# A minibinder for a RidA family protein

The starting design was a helical minibinder of 93 residues, and its target was a RidA/YER057c/UK114 family protein from Pseudomonadota.

Target sequence: MTGTLRKIGGSARFSAIAVHNGQVHLAGQVSQLKDGDIEAQSRDVFAKVDALLTEAGSSREDLISVQIWLADMADYAGMNAVWDEWVSGVTPPTRVCVEARMAQPHYRVEVLAIAAAR

Starting binder sequence: RTLDEVVYLAFDAIQAGDAAAQLRLAREFVRAYAEALRRGDLDPYVDDPDRGLPGRPNPSIVFRAVVAEFARTLPEKDPELGRRFAEIRAEFQ

Computed backbone of the complex, before any changes:
């Protein structure tokens, strides 16, 4: 029998966390900052990912895959500076980073993470 | 310490893997939570996009993370604290 599907948090529109078959799926994370530069928004987004992973009983070391969207690929180096620090203490997950127009014009980065359940 | 202060400190202790700090802060958390509840001051733990510290998730996100982690990890170390965090977690689900 496959594992129980659990959905935790979020809003009427979507859940923040889904856990199924030993995997944790997070909703896409954007920054709370209205006007932060790419480094500030990246720190905020990765901290939100840390909090959601912790709520789900997972951690940075348990990341399987991370998808990153940037509003502008000119921000790639700035986002990577924060990313490299963020994963420096773990074996990093698989990753993709591409450009996309996001839901609000001030979003510079959006992150979608999948992790193993602990 | 206020509930906000304890919540962020507990989150940092969880991220650092500091078991002794986690246990101390869990006791402080229960005290600060009870005080905030008595005063009706739990509104900051509703999602408020205008609240938070630069570079930190807002208190509602961090609160849920801390409560879930302590409900999962404390029962073996301190069953009464573990039960208390399980009760708090249930309140906010």
């Amino acid at each position: 029998m496959t594992g129980t599907l659990r959905k935790i948090g979020g809003s009427a529109r979507f859940s923040a966390i889904a856990v199924h078959n030993g995997q944790v799926h997070l909703a896409g994370q954007v920054s709370q900052l209205k006007d932060g530069d790419i480094e500030a928004q990246s720190r905020d987004v990765f901290a939100k990912v840390d909090a959601l992973l912790t709520e789900a009983g997972s951690s940075r070391e348990d990341l399987i895959s991370v998808q990153i969207w940037l509003a502008d690929m000119a921000d790639y180096a700035g986002m990577n500076a924060v990313w490299d620090e963020w994963v420096s203490g773990v074996t990093p997950p698989t990753r993709v980073c591409v450009e996309a127009r996001m839901a609000q014009p001030h979003y510079r980065v959006e992150v979608l993470a999948i992790a193993a359940a602990r | 310490r206020t509930l906000d202060e304890v919540v962020y400190l507990a989150f940092d202790a969880i991220q650092a893997g500091d078991a002794a700090a986690q246990l101390r802060l869990a006791r402080e958390f229960v005290r600060a939570y009870a005080e905030a509840l008595r005063r009706g001051d739990l509104d900051p733990y509703v999602d408020d996009p205008d609240r938070g510290l630069p570079g930190r998730p807002n208190p509602s996100i961090v609160f849920r993370a801390v409560v879930a982690e302590f409900a999962r990890t404390l029962p073996e170390k301190d069953p009464e604290l573990g039960r208390r965090f399980a009760e708090i977690r249930a309140e906010f689900q």

The binder lay mainly against the target helix that carries A47, K48, D50, A51, T54 and E55. Binder helix 4 supplied most of the contacts, through I61, R64, A65, A68, E69 and R72. From binder helix 1, F11 rested on target D50 and A51, and Q15 hydrogen-bonded to T54. In a binder loop, P57 touched target A47 and K48, while N58 made a backbone hydrogen bond with Q32.

All structures and outcomes here came from computer prediction, not from an assay. Each design was built from the working design, the best at that point, and compared with it.

## Helix 4 against the target helix

The first change was A68->L, at a helix 4 alanine that rested against target E55. The modelled interaction got much weaker, and the binder could not be placed reliably. Leucine may have been too bulky for the space beside the glutamate.

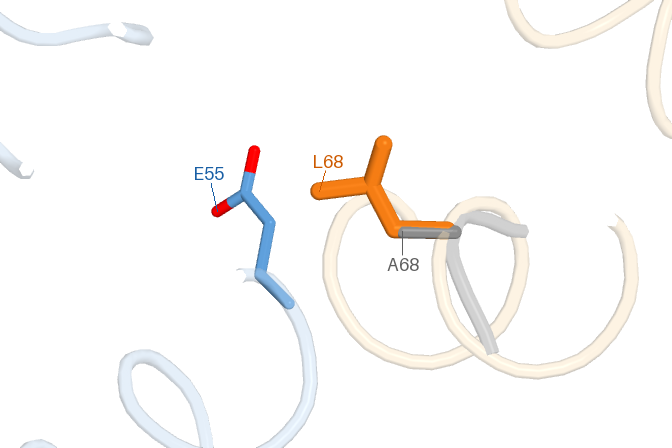
A68->L beside target E55, overlaid on the earlier design's pose, with the old side chain gray, the new one orange and target residues blue. Here and below, any dashes link polar atoms that lie close in one sampled model; the text counts only contacts that most of the models share.

A65->G removed a methyl group that sat against target A51, T54 and E55. This was a far poorer predicted binder, with no dependable binding geometry. Glycine probably gave up close packing while also making helix 4 less stable.

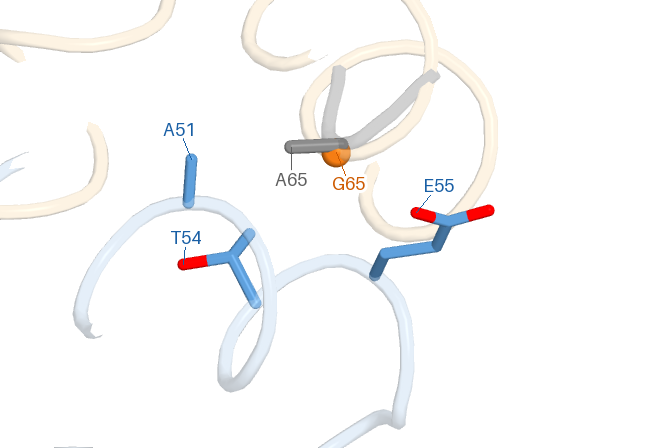
A65->G with target A51, T54 and E55.

A65->T put a larger, branched side chain against the same three target residues. It ranked far worse, and its position on the target was uncertain. Taken with the glycine result, this suggested a space closely matched to alanine, although threonine's low helix propensity may also have mattered.

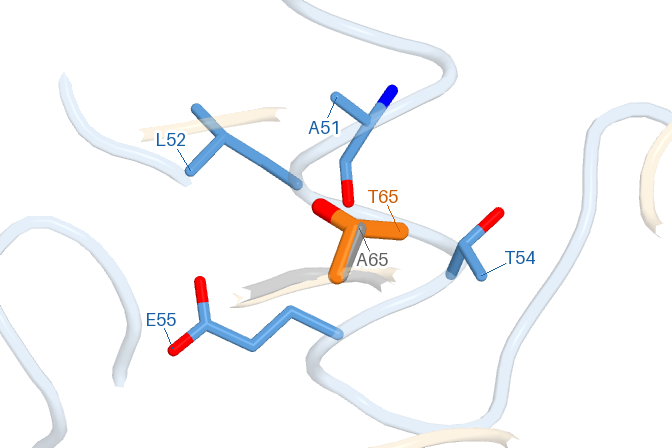
A65->T overlaid on the earlier pose, with target A51, L52, T54 and E55.

I61->L altered a helix 4 residue whose only target contact was K48. Predicted affinity was higher, and this became the working design. L61 kept K48 and also reached target A51 and L52, while binder P57 lost its contact with K48. Leucine branches one carbon farther from the backbone than isoleucine, which likely let it cover more of this nonpolar patch.

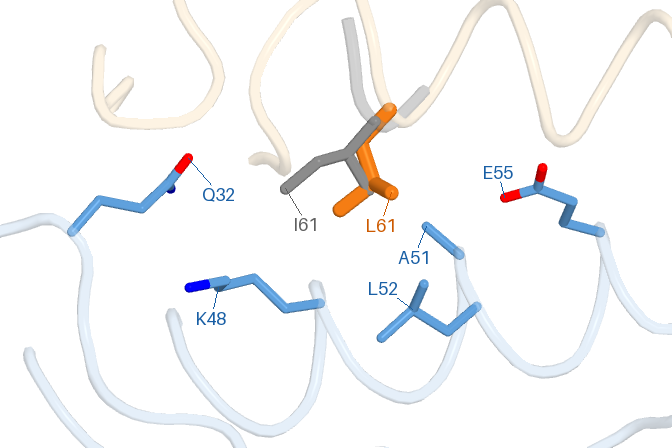
I61->L with target Q32, K48, A51, L52 and E55.

## Helix 1, position 61 and the loop

Q15->S shortened the helix 1 side chain that hydrogen-bonded to target T54. Predicted affinity was much lower, and no trustworthy complex emerged. Serine can form hydrogen bonds, but it was probably too short to make this one.

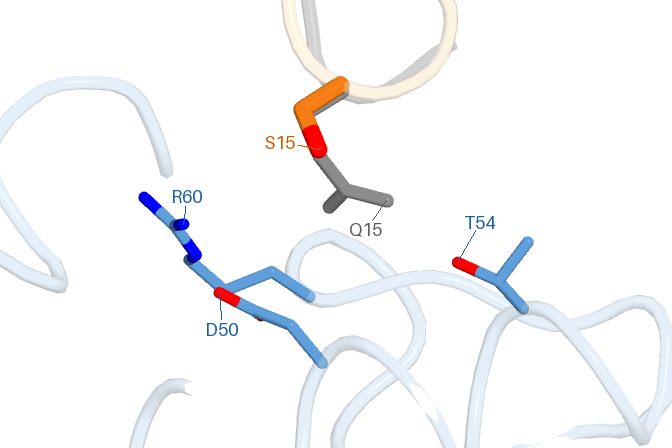
Q15->S with target D50, T54 and R60.

F11->Y + L61->P changed two packing residues, F11 on target D50 and A51, and L61 on K48, A51 and L52. The design ranked far worse and had no well-defined placement. Proline could have distorted helix 4 and surrendered the leucine's contacts, or the tyrosine hydroxyl could have fitted badly near target D50. The two effects could not be separated.

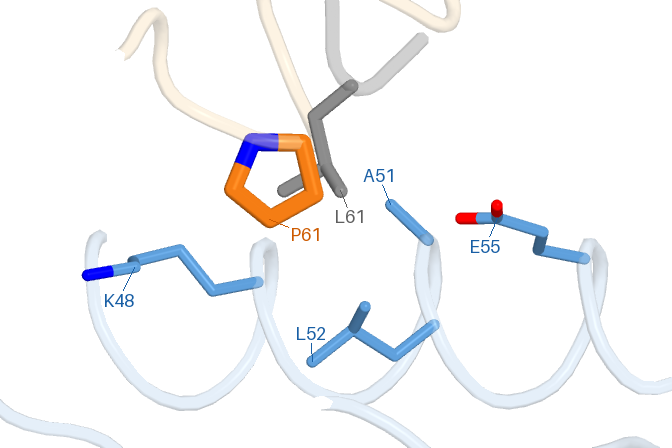
L61->P with target K48, A51, L52 and E55.

A19->E + G52->S involved a helix 2 residue and a loop residue, neither in steady contact with the target. The modelled interaction got stronger, and both changes joined L61 in the working design. E19 still had no lasting contact. S52, however, hydrogen-bonded to the backbone of target Q32 and to D44 and K48, and lay against Q32 and L33. The binder's own D50 also gained a backbone hydrogen bond with target K48. Anchoring of the loop by a small hydroxyl was a plausible explanation, though neither change was tried alone.

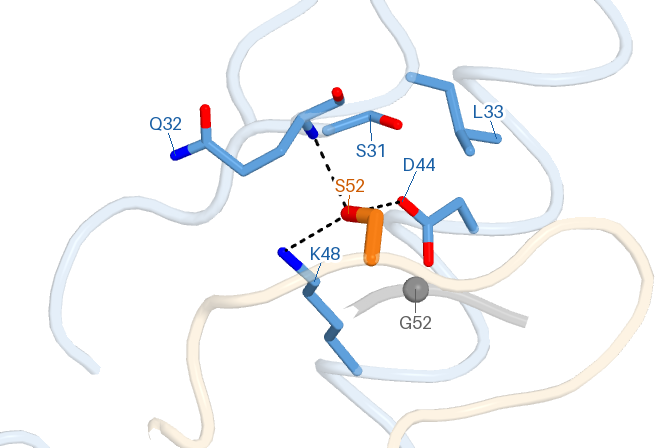
G52->S with target S31, Q32, L33, D44 and K48.

## Along the face of helix 4

A65->K + R72->G replaced the alanine on target A51 and T54, together with an arginine that now lay on G57, near the like charge of R118. The pair was expected to hurt binding greatly, and the complex was not predicted with confidence. Lysine seemed too large for position 65, given the threonine result, but losing the arginine may have contributed too.

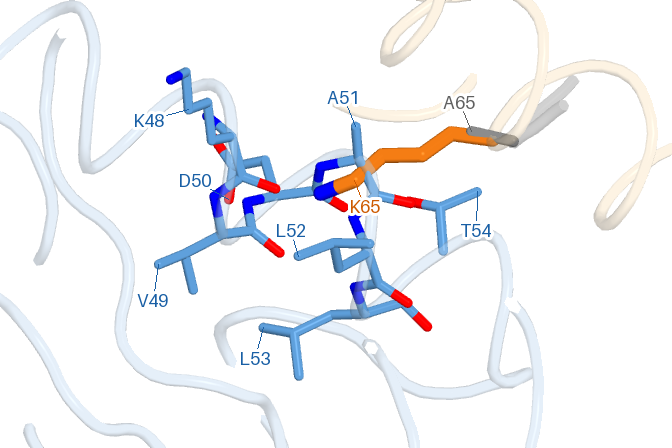
A65->K overlaid on the earlier pose, with target residues K48 through T54.

A68->D returned to the alanine touching target E55. The result was a much poorer predicted binder whose placement was unresolved. Aspartate would have brought one negative charge up to another. Since uncharged leucine had also fared badly, limited room was a likely problem common to both.

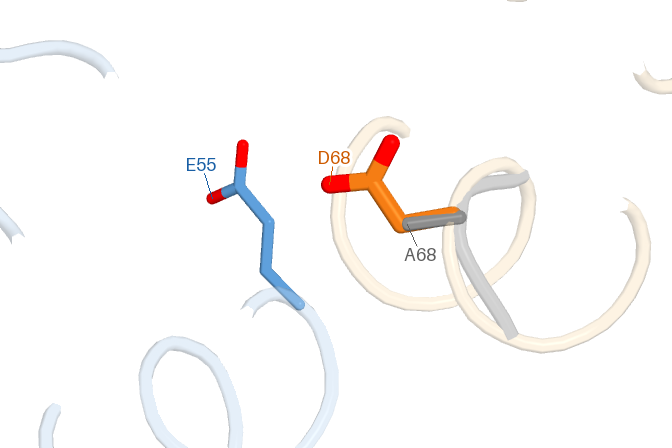
A68->D overlaid on the earlier pose, with target E55.

L61->F put an aromatic ring where leucine covered target K48, A51 and L52. Predicted affinity fell sharply, with no reliable structure for the complex. The patch apparently needed a particular shape as well as nonpolar character, and a broad, rigid ring may not have fitted.

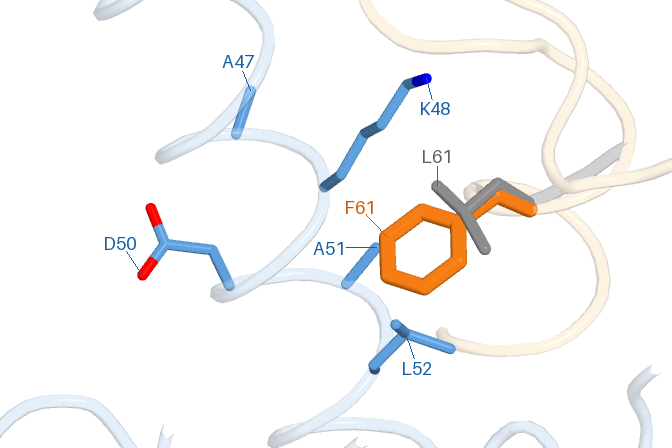
L61->F overlaid on the earlier pose, with target A47, K48, D50, A51 and L52.

R72->E reversed the charge of the residue lying on target G57 and close to R118. The modelled interaction became far weaker, and the binder had no clear position. Charge alone would have favored glutamate near R118. Arginine's value more likely lay in capping the end of the target helix, where it had donated a hydrogen bond to the T54 backbone in the starting design. Neither glutamate nor glycine has a side chain that can do this.

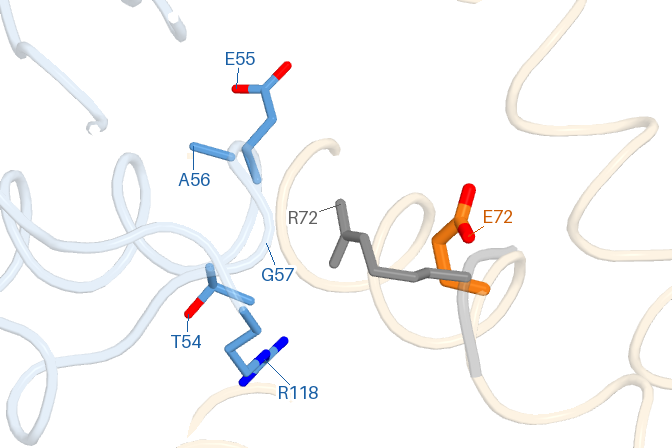
R72->E with target T54, E55, A56, G57 and R118.

## Around target D50, T54 and E55

Q15->E swapped the amide that hydrogen-bonded to target T54 for a carboxylate of nearly the same size. It ranked much worse, and the docking was uncertain. Glutamate kept the reach but lacked a hydrogen-bond donor, and it may have been repelled by target D50.

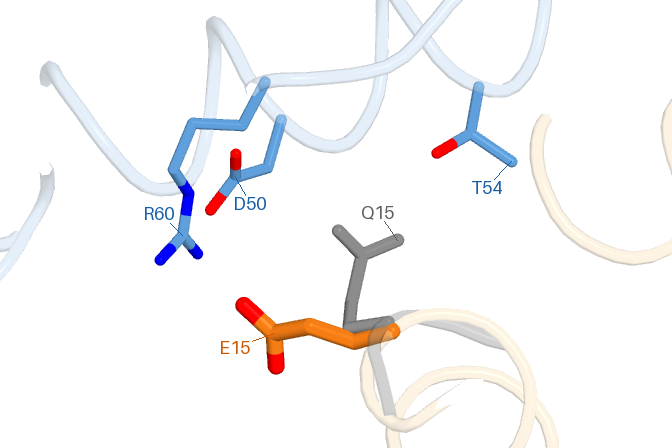
Q15->E overlaid on the earlier pose, with target D50, T54 and R60.

Q15->R placed a positive charge at that same T54 contact. Predicted affinity was again far lower. R15 lay against target D50 and formed a salt bridge with it, but it lost T54 and came close to the positive target R60. In the binder loop, S52 lost its hydrogen bonds to Q32 and K48, and binder D50 lost its backbone bond to K48. The new salt bridge apparently could not make up for these losses.

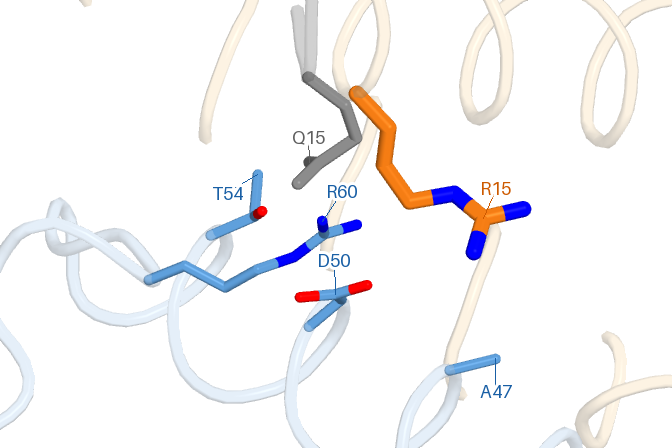
Q15->R with target A47, D50, T54 and R60.

A65->L set a large nonpolar side chain where alanine met target A51 and T54. This was expected to hurt badly, and no convincing complex was obtained. Leucine forms helices readily, so crowding was the likelier cause, in keeping with the threonine and lysine designs.

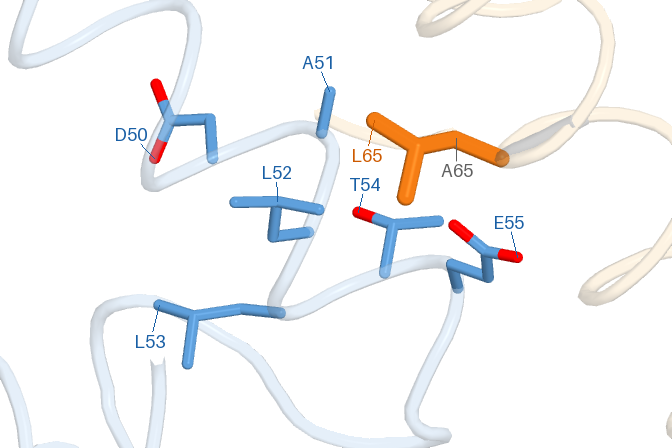
A65->L overlaid on the earlier pose, with target residues D50 through E55.

Q15->K + R64->F replaced both the glutamine bonded to target T54 and the arginine that lay against E55 and formed a salt bridge with it. The design was a far poorer predicted binder and could not be positioned with certainty. Lysine may have shared arginine's difficulties at position 15, and phenylalanine could not pair with E55, but the cost of each was unknown.

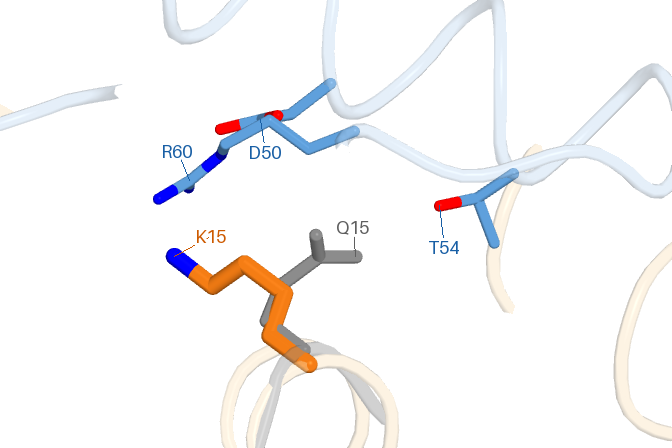
Q15->K overlaid on the earlier pose, with target D50, T54 and R60.

## The loop and the binder's scaffold

S52->N enlarged the loop residue that touched target Q32 and L33 and hydrogen-bonded to Q32, D44 and K48. The modelled interaction got much weaker. N52 kept only the hydrogen bond to D44, and binder D50 lost its backbone bond to target K48. The longer amide probably could not sit among all the partners that serine's compact hydroxyl had allowed the loop to reach.

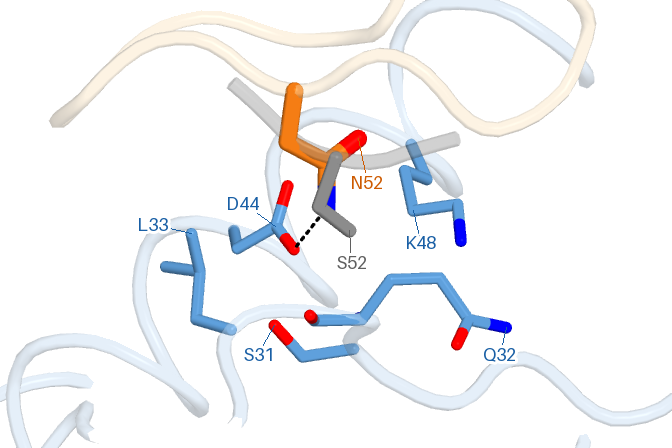
S52->N with target S31, Q32, L33, D44 and K48.

V46->K changed a helix 3 residue that had no steady contact with the target. This was a better predicted binder, and K46 was carried into the working design. The lysine made no lasting target contact either. Nearby, binder D50 gained a hydrogen bond to target Q32 and a salt bridge with K48, while binder R64 stopped packing against E55 but kept its salt bridge. The effect seemed indirect, perhaps through a shift in the loop following helix 3.

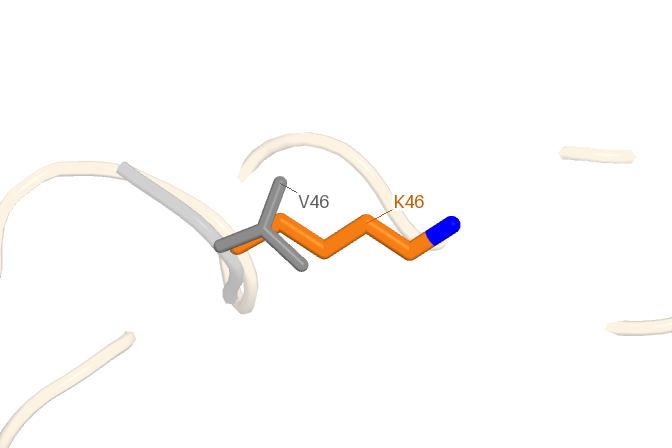
V46->K, with no target residue close enough to be drawn.

R31->T + V67->I altered helices 2 and 4 at positions without persistent target contacts. The design ranked far worse. Neither new residue engaged the target. Binder R64 packed against E55 again, but binder D50 lost its Q32 hydrogen bond and K48 salt bridge, and binder R72 lost a hydrogen bond to the E55 backbone. A disturbance within the binder's fold may have spread to the interface, though the contacts did not reveal which change was responsible.

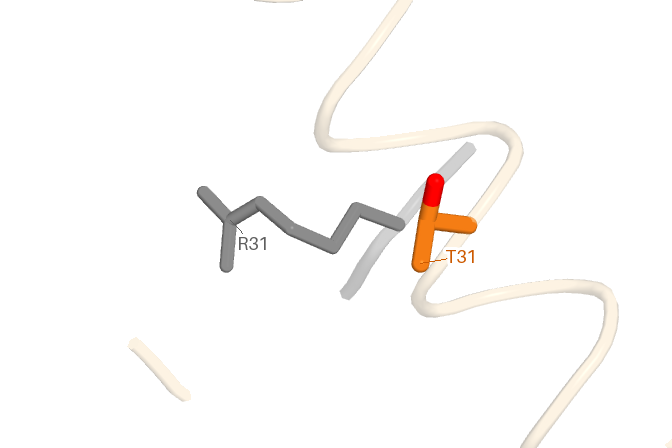
R31->T, with no target residue near enough to be shown.

## The assembled interface

The best design carried A19->E + V46->K + G52->S + I61->L. It was a far better predicted binder than the starting design, and its interface was modelled with confidence.

Final binder sequence: RTLDEVVYLAFDAIQAGDEAAQLRLAREFVRAYAEALRRGDLDPYKDDPDRSLPGRPNPSLVFRAVVAEFARTLPEKDPELGRRFAEIRAEFQ

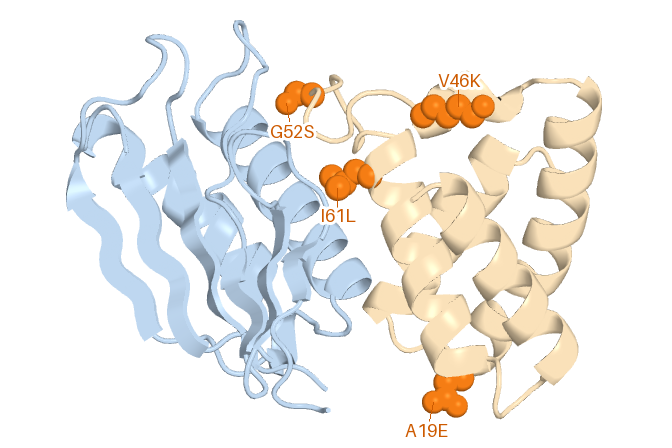
The whole final complex, with the target pale blue, the binder pale orange and the side chains that differ from the start as orange spheres.

The predictions favored a close fit along the target helix. Binder positions 65, against target A51 and T54, and 68, against E55, did best as alanine. Position 61 favored leucine over isoleucine or phenylalanine for covering K48, A51 and L52. Binder F11 and P57 extended the packing to target D50 and A47, although neither was varied alone.

Around this packing, the predictions favored polar groups with suitable reach. These were a neutral glutamine at binder position 15 for target T54, and an arginine at 72 for the backbone of T54 and E55. Salt bridges from binder R64 to E55 and from E69 to R118 were also present, but their separate worth was untested. In the loop, the favored arrangement had a small serine at 52 among target Q32, L33, D44 and K48, with binder D50 engaging Q32 and K48.

The predictions argued against added bulk at binder positions 52, 61, 65 and 68, glycine at 65, and a short or charged side chain at 15. They also disfavored giving up a hydrogen bond for a seemingly attractive charge pair. Residues away from the target could move the predicted affinity in either direction, so they could not be assumed free to change.